The target is an exonuclease from Candidatus Lokiarchaeota archaeon.

Target sequence: MKSNLYVLLHSVSSVRIVIEFTRIALGFDVKNLIISKAEGSAAMTGVPTAQRAAYKKGANNLFYFKDLTDVIELINPDSMFFIVPSKYTKDIFDAKKVKNILDKNSKVLLAFNGHKSSFPKREMDLGEPISLDLPSYIGPLGSLAIILNDLVVKH

Starting minibinder sequence: MKKKKVEVLQDKNYITVDDKEYKAISAIEHEGYVYATLADKKDGELIMIELDKGYSIEDVEKLI

The predicted pose of the binder on its target:
């Protein structure tokens, strides 16, 4: 994966989702993996367990931020895509478009919701809501795997 | 694995890792280890480090 791709899991309360999201992202060699606004056991146990596992493998690229606005302020991505169900947008994920942006060395943030299926309007207004072309929403783990696979597969 | 040289500079509000200057973004303690997210002061490049048990979470949190 290119280092100008940023993958974000936002607003997560499940330890399992943190750990499994991390395994998928690191398995695809994501260089910048971010978790923001983790709550409860996800914050206290999930995030540091995932950071420890990444550190032991020499992958020092799992970062924690308190909130989405802190991520945007520091990273200042050129393109920001929110992965949401199809009922929230007519725009569908386009791997060729995202690859072209990455190839120009522009910063791309792909944001996934760890608890709910969508993002508040004030967050989505900061970027572009996109969906997968699927009959129903499959959650952050499946969506991440499909999107990352589409970014590495040559057509 | 090489040991990283880490210095917490509270009066200057940053951390050095191998003589590079970083802003502290977050710190989480787990089982006696502190996992810190840091951003390079010059270019904003992110790193995550594990601090050994000689450091407390308070040492890093003061710099956030």
């Amino acid at each position: 994966m290119k280092s100008n791709l940023y993958v974000l899991l936002h607003s997560v309360s499940s330890v399992r989702i943190v750990i499994e999201f991390t395994r998928i992202a690191l398995g695809f060699d994501v260089k910048n993996l971010i978790i923001s606004k983790a709550e409860g056991s996800a914050a206290m146990t999930g995030v540091p367990t995932a950071q420890r596992a990444a550190y032991k493998k020499g992958a020092n690229n799992l970062f924690y931020f308190k909130d989405l606005t802190d991520v945007i302020e520091l990273i200042n991505p050129d393109s920001m895509f929110f992965i949401v169900p199809s009922k929230y947008t007519k725009d569908i994920f386009d791997a060729k478009k995202v690859k072209n942006i990455l190839d120009k060395n522009s910063k791309v943030l792909l944001a996934f919701n760890g608890h709910k299926s969508s993002f508040p309007k004030r967050e989505m207004d900061l970027g572009e809501p996109i969906s997968l072309d699927l009959p129903s929403y499959i959650g952050p783990l499946g969506s991440l795997a499909i999107i990352l696979n589409d970014l590495v597969v040559k057509h | 694995m090489k040991k990283k040289k880490v210095e917490v500079l509270q009066d200057k509000n940053y951390i050095t890792v191998d003589d590079k200057e970083y802003k502290a973004i977050s710190a989480i303690e787990h089982e006696g280890y502190v996992y810190a997210t840091l951003a390079d002061k010059k270019d904003g490049e992110l790193i995550m480090i594990e601090l050994d048990k000689g450091y407390s979470i308070e040492d890093v949190e003061k710099l956030i």

All structures and changes in binding described here are computed predictions, not laboratory measurements.

The first round makes the swaps E31D and T37S in the binder. E31, in a loop, forms a salt bridge with the target's R52, while T37, in strand 4, rests against the target's F63 and hydrogen-bonds to its Y64 backbone. The pair is predicted to be damaging. Both shorter residues keep these interactions, and S37 adds a hydrogen bond to the target's Q51, but the binder's H30 loses its bond to the target's T49. These shifts do not clearly explain the decline.

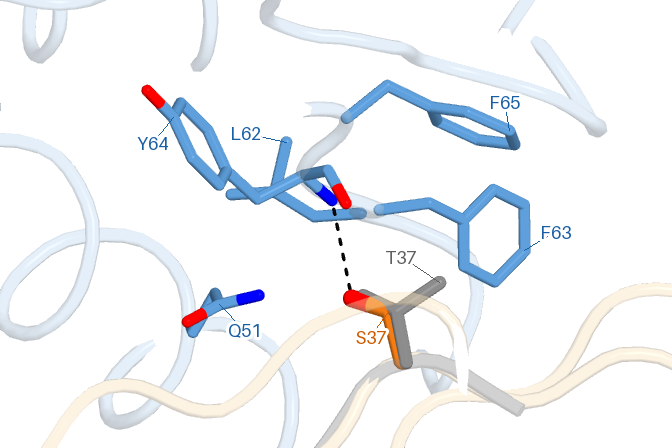
T37S beside the target's Q51, F63 and Y64, with the old side chain gray, the new one orange and target residues blue. Throughout, dashed lines are the polar contacts of just the one model drawn; the text counts only contacts that most of the models share.

Round two combines I25W, M48W and E50W. I25, in strand 3, touches the target's F65. In strand 5, M48 lies against the target's Q51, Y55, N60 and F63, pairing backbone to backbone with N60, and E50 meets Y55. The prediction is that these swaps are damaging. W25 reaches more of the target, but W48 loses the backbone pairing and W50 shifts to the target's R52. The bulky rings may keep the strand from seating closely.

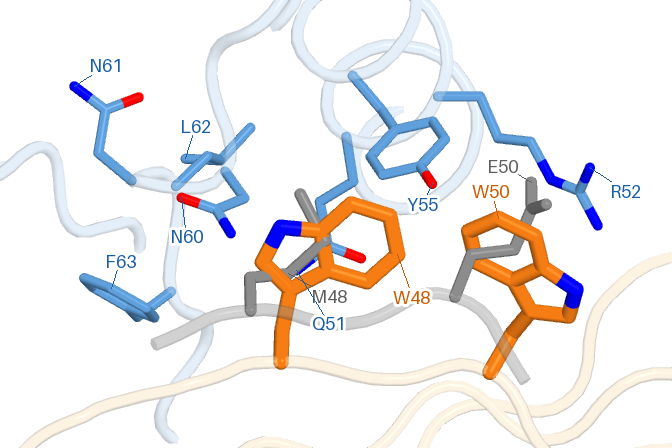
M48W and E50W near the target's R52, Y55, N60 and F63.

Y35R and E50L follow. Y35, in strand 4, leans on the target's Q51 and R52, and E50 on the neighboring Y55. This round is predicted to be severely damaging, and the binder has no reliable placement. Adding a positive charge and removing a negative one near the target's R52 could create repulsion.

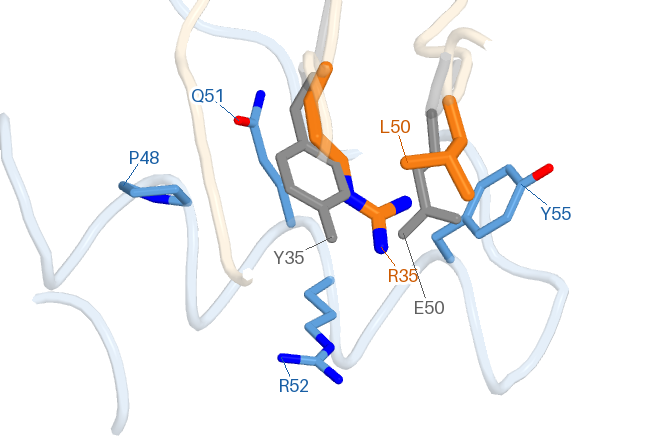
Y35R and E50L overlaid on the starting pose, near the target's Q51, R52 and Y55.

Round four pairs L46I with E50W, again replacing the glutamate beside the target's Y55. L46, in strand 5, sits in a hydrophobic patch formed by the target's F63, F65, L74 and I75. The swaps are predicted to be highly damaging, leaving the binding mode uncertain. Isoleucine branches closer to the backbone than leucine and may fit the patch poorly, although E50W could also contribute.

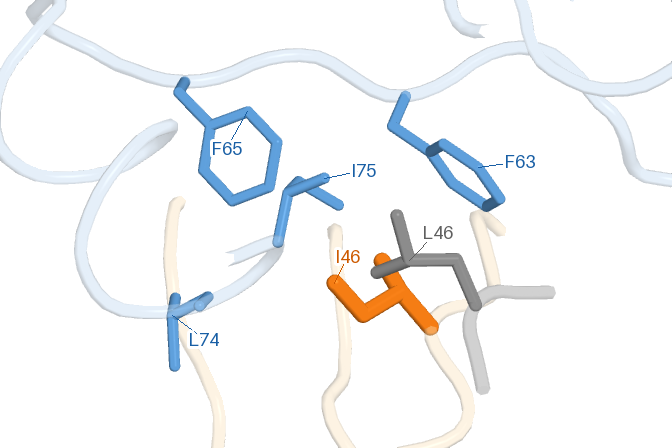
L46I among the target's F63, F65, L74 and I75.

Next come I25V, S26G and M48F. I25 contacts the target's F65, S26 in strand 3 touches Y64 and hydrogen-bonds to its backbone, and M48 pairs with N60. Together they are predicted to be very damaging. The binder adopts another pose, with V25 at the target's P48 and Q51, and F48 at F63, Y64 and F65. Losing the serine's hydrogen bond and the methionine's flexibility may undermine the original alignment.

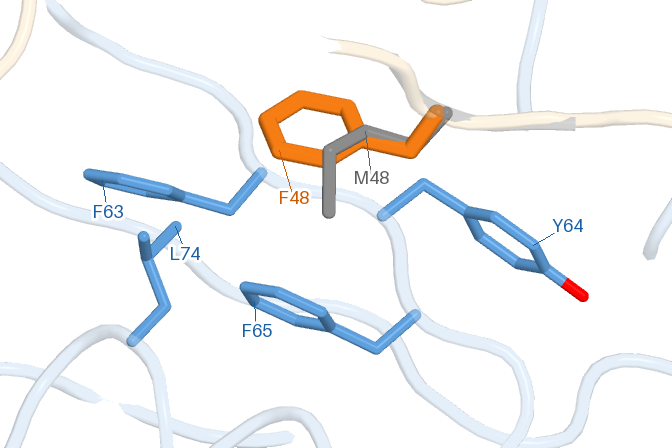
M48F near the target's F63, Y64 and F65, with the old binder overlaid on the variant's pose.

Round six tries I25L and S26R, at the neighbors that meet the target's F65 and Y64, respectively. A strongly damaging effect is predicted, and no dependable arrangement emerges. A long arginine is probably a poor substitute for a small serine so close to the target's backbone.

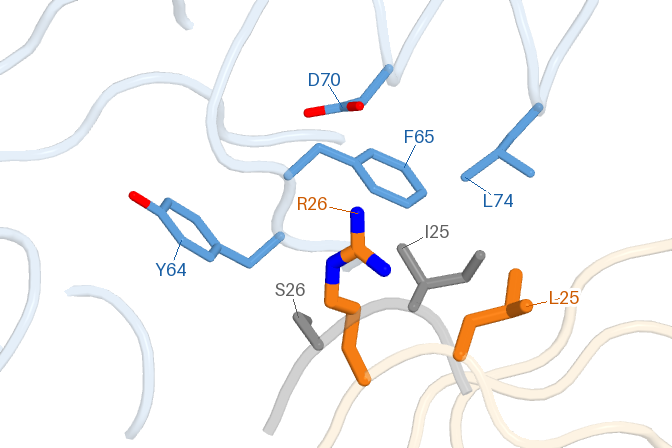
S26R and I25L near the target's Y64, F65 and L74.

E31D returns with A39L and G44Q. E31 holds the salt bridge to the target's R52, A39 in strand 4 touches the target's L74, and G44 in strand 5 only grazes it. The set is predicted to be severely damaging. The binder relocates, bringing both L39 and Q44 against the target's M44. One possibility is that the two larger side chains cannot fit together beside L74.

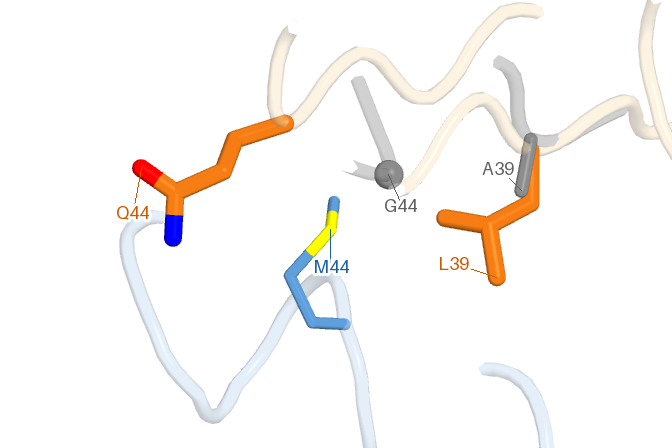
A39L and G44Q near the target's M44, with the old binder overlaid on the variant's pose.

Round eight introduces S26Y and E50F, replacing the serine bonded to the target's Y64 backbone and the glutamate against Y55. These swaps are predicted to be highly damaging. In a changed pose, Y26 bonds to the backbone of the target's L62, and F50 lands on L74. The original site may lack room for a ring at position 26.

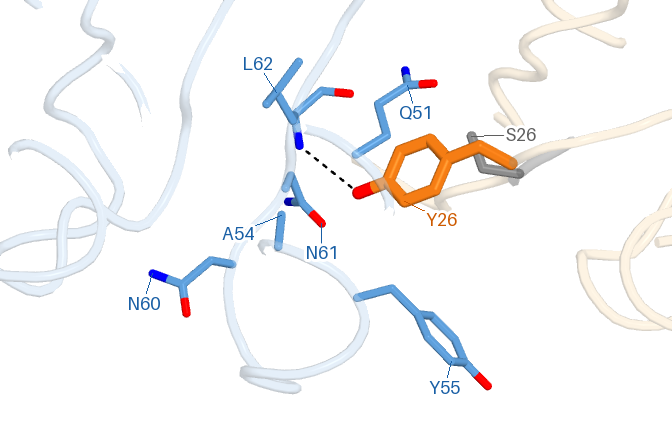
S26Y near the target's Q51, Y55 and L62, with the old binder overlaid on the variant's pose.

S26N and Y35V alter the residues that contact the target's Y64 and its Q51 and R52, respectively. The combination is predicted to be very damaging, with no trustworthy docking position. Asparagine may not reproduce serine's hydrogen-bond geometry, and valine offers much less surface than tyrosine to the target's helix.

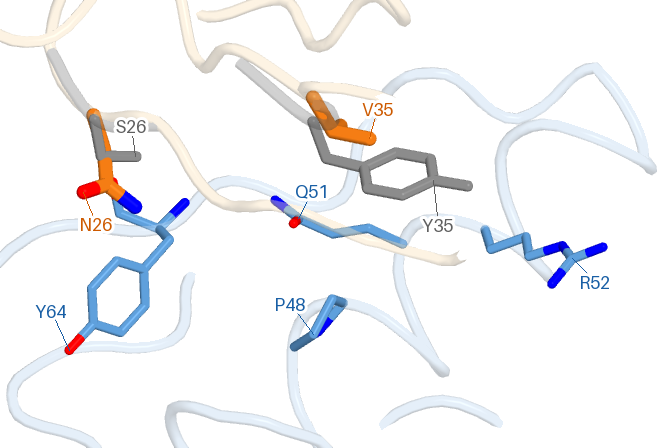
Y35V and S26N overlaid on the starting pose, near the target's Q51, R52 and Y64.

Round ten makes T37I, L46A and I49V. T37 bonds to the target's Y64 backbone, L46 occupies the hydrophobic patch, and I49 in strand 5 skims the target's Y55. The outcome is predicted to be severely damaging, and the binder's position is unresolved. Removing both a hydrogen-bonding hydroxyl and most of the leucine plausibly weakens two adjacent anchors.

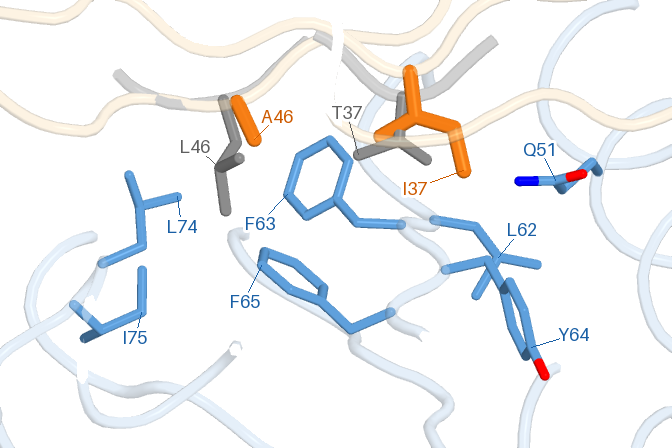
L46A and T37I overlaid on the starting pose, near the target's F63, Y64, F65 and L74.

T16S and I28T come next. T16, in strand 2, has no consistent target contact, whereas I28, in strand 3, nestles against the target's V47, P48 and Y64. The pair is predicted to be advantageous and replaces the starting design as the running best. T28 retains the P48 contact and hydrogen-bonds to the target's Q51, while S16 stays off the interface. Threonine may suit this partly polar spot, though neither swap is tested alone.

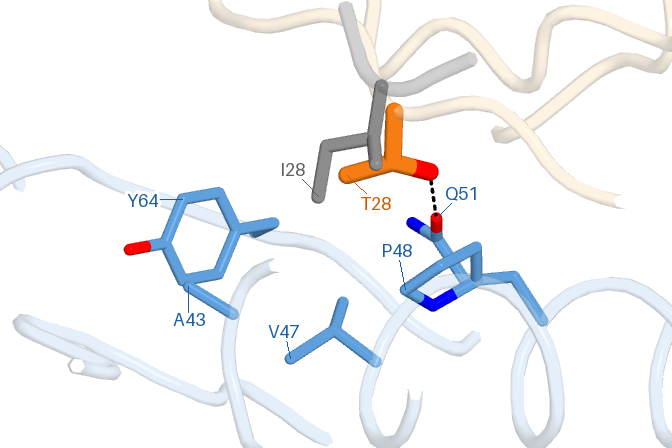
I28T near the target's V47, P48, Q51 and Y64.

Round twelve applies K12I, K20V and H30E. Neither lysine steadily touches the target, while H30, in strand 3, meets the target's P48, T49 and R52 and hydrogen-bonds to T49. The swaps are predicted to be damaging. E30 keeps the same neighbors but loses the hydrogen bond and forms no salt bridge with R52. Its charge may go uncompensated, or the distant swaps may be responsible.

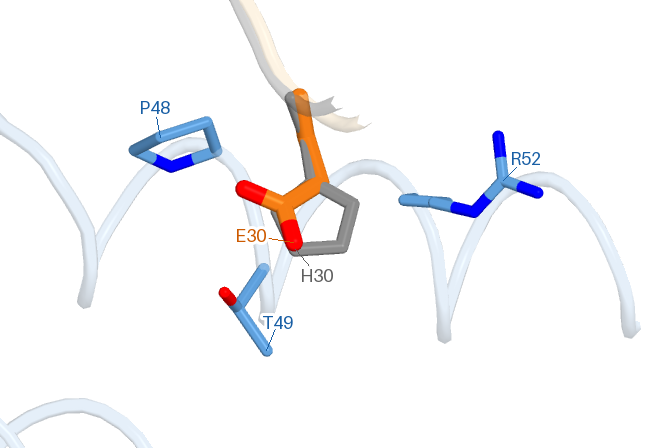
H30E beside the target's P48, T49 and R52.

H30S and G44N then replace the histidine bonded to the target's T49 and the glycine at the edge of its L74. This round is predicted to be advantageous, and both swaps enter the running best. N44 lies against L74 and hydrogen-bonds to its backbone. S30 gives up T49 but still touches P48 and R52, and the binder's Y35 gains a hydrogen bond to R52 and contact with Y55. The smaller serine may let the target's helix settle closer, while asparagine secures the other end of the interface.

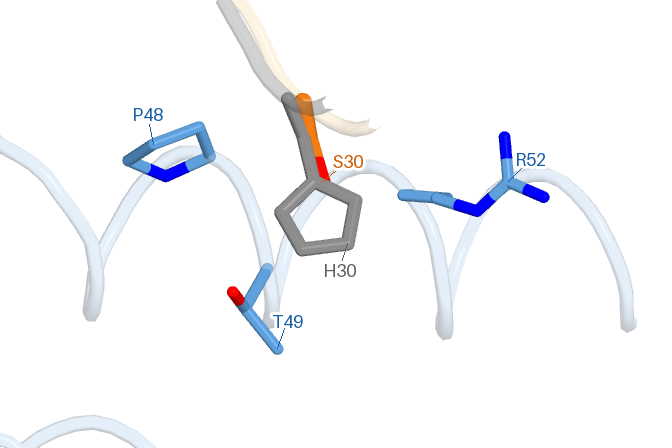
H30S beside the target's P48, T49 and R52.

Round fourteen tests S30L and L46Y. S30 adjoins the target's P48 and R52, and L46 sits among its F63, F65, L74 and I75. The enlargements are predicted to be highly damaging, and no convincing complex forms. Tyrosine may be too large and polar for the hydrophobic patch, and leucine may crowd the helix.

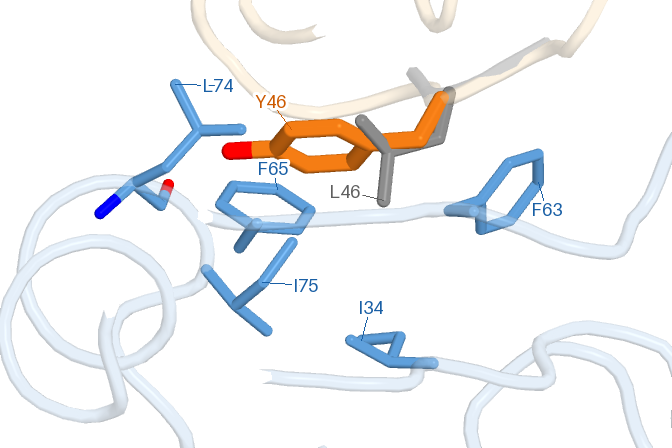
L46Y overlaid on the running best's pose, near the target's F63, F65, L74 and I75.

K20V, in strand 3, is next paired with I57L, in the binder's helix. Neither original residue makes lasting contact with the target. The swaps are predicted to be tolerated, with essentially no change, and are not carried forward. Both new residues remain outside the interface, which probably explains the lack of effect.

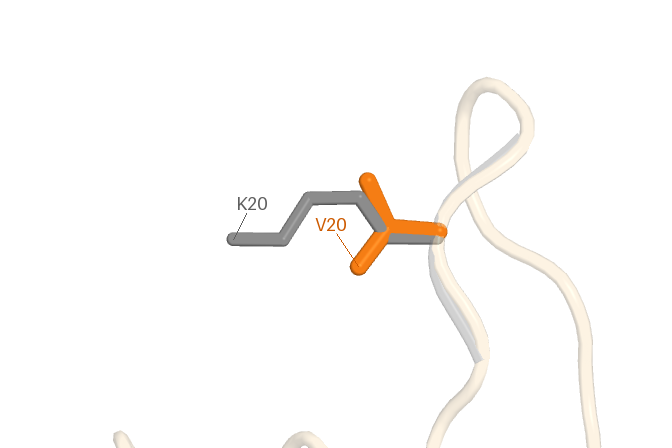
K20V, with no target residue close enough to be drawn.

Round sixteen brings K4L, D40N and I49V. K4, in a loop, brushes the target's N60, I49 brushes Y55, and D40 in strand 4 has no regular partner on the target. The trio is predicted to be advantageous and joins the running best. The new side chains make only marginal contact or none, but the binder's M48 gains another backbone hydrogen bond to N60. The benefit may be indirect, through better seating of strand 5.

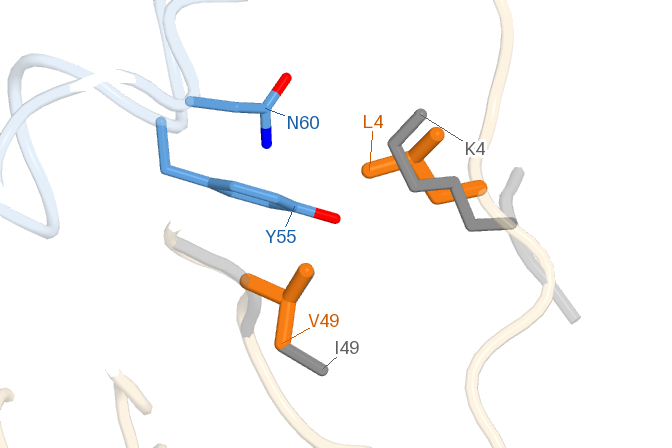
I49V and K4L near the target's Y55 and N60.

T28L and E29V follow in strand 3. T28 touches the target's P48 and bonds to Q51, while E29 just reaches the target's M44 and P48. The prediction is that they are tolerated, with no real gain, so the running best stands. L28 trades the hydrogen bond for contact with the target's V47 and Y64, and V29 remains peripheral. Hydrophobic contact apparently can compensate for the polar interaction here.

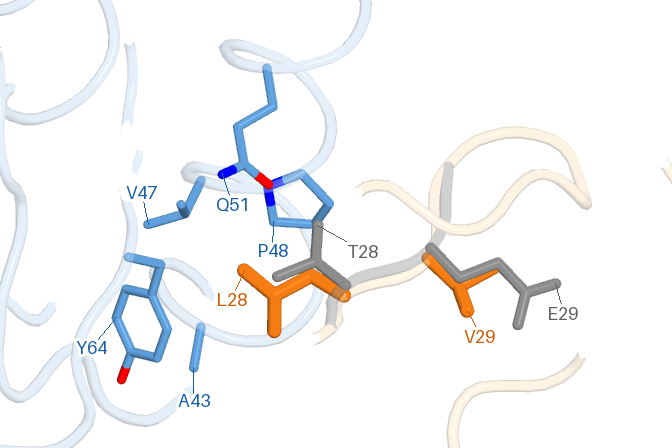
T28L and E29V near the target's V47, P48, Q51 and Y64.

Round eighteen makes L4V and V49A. L4 lightly contacts the target's N60, and V49 both Y55 and N60. The pair is predicted to be severely damaging. Neither smaller residue keeps a steady target contact, the binder's S30 and E31 lose contact with the target's R52, and its N44 no longer rests on L74. Such widespread loosening suggests that the replaced residues help support the binder's shape.

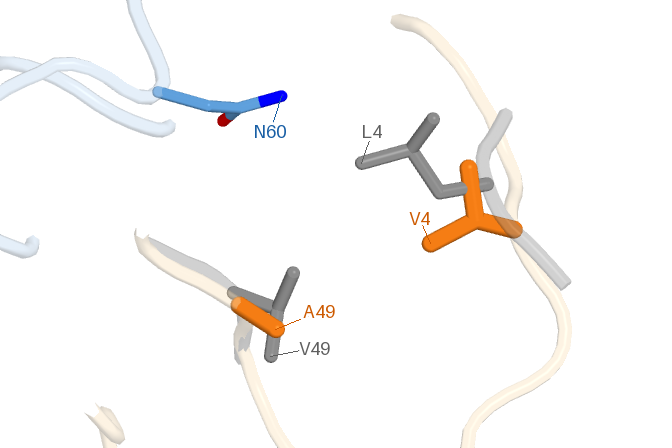
V49A and L4V near the target's N60.

The best design overall comes from round sixteen and carries K4L, T16S, I28T, H30S, D40N, G44N and I49V. It is predicted to bind far better than the starting design, with a confidently modelled interface.

Final sequence: MKKLKVEVLQDKNYISVDDKEYKAISATESEGYVYATLANKKDNELIMVELDKGYSIEDVEKLI

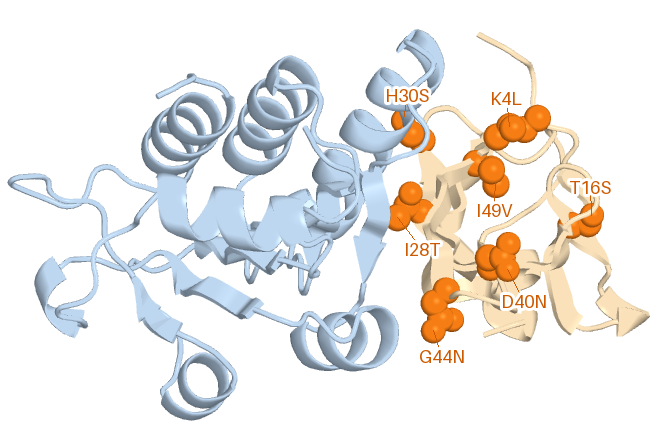
The final complex, with the target pale blue, the binder pale orange and side chains that differ from the start shown as orange spheres.

The predictions favor a binder sheet that spans the target's F63 to F65 strand and its neighboring helices. Small hydroxyl side chains at binder positions 26 and 37 bond to the target's Y64 backbone. Leucine at 46 occupies the patch of F63, F65, L74 and I75, flanked by I25, A39 and N44 of the binder. A flexible methionine at 48 lies against the target's Q51 and F63 while its backbone pairs with N60.

Along the target's P48 to Y55 helix, the predictions favor threonine or leucine at binder position 28, a small serine at 30, tyrosine at 35, and glutamates at 31 and 50. In the final model both glutamates meet the target's R52, with E50 forming a salt bridge. The changes to avoid are replacing S26, Y35 or L46, putting bulky hydrophobic residues at 48 or 50, and trimming L4 and V49 together. Because every round combines swaps, these preferences are inferred from groups of changes rather than established one residue at a time.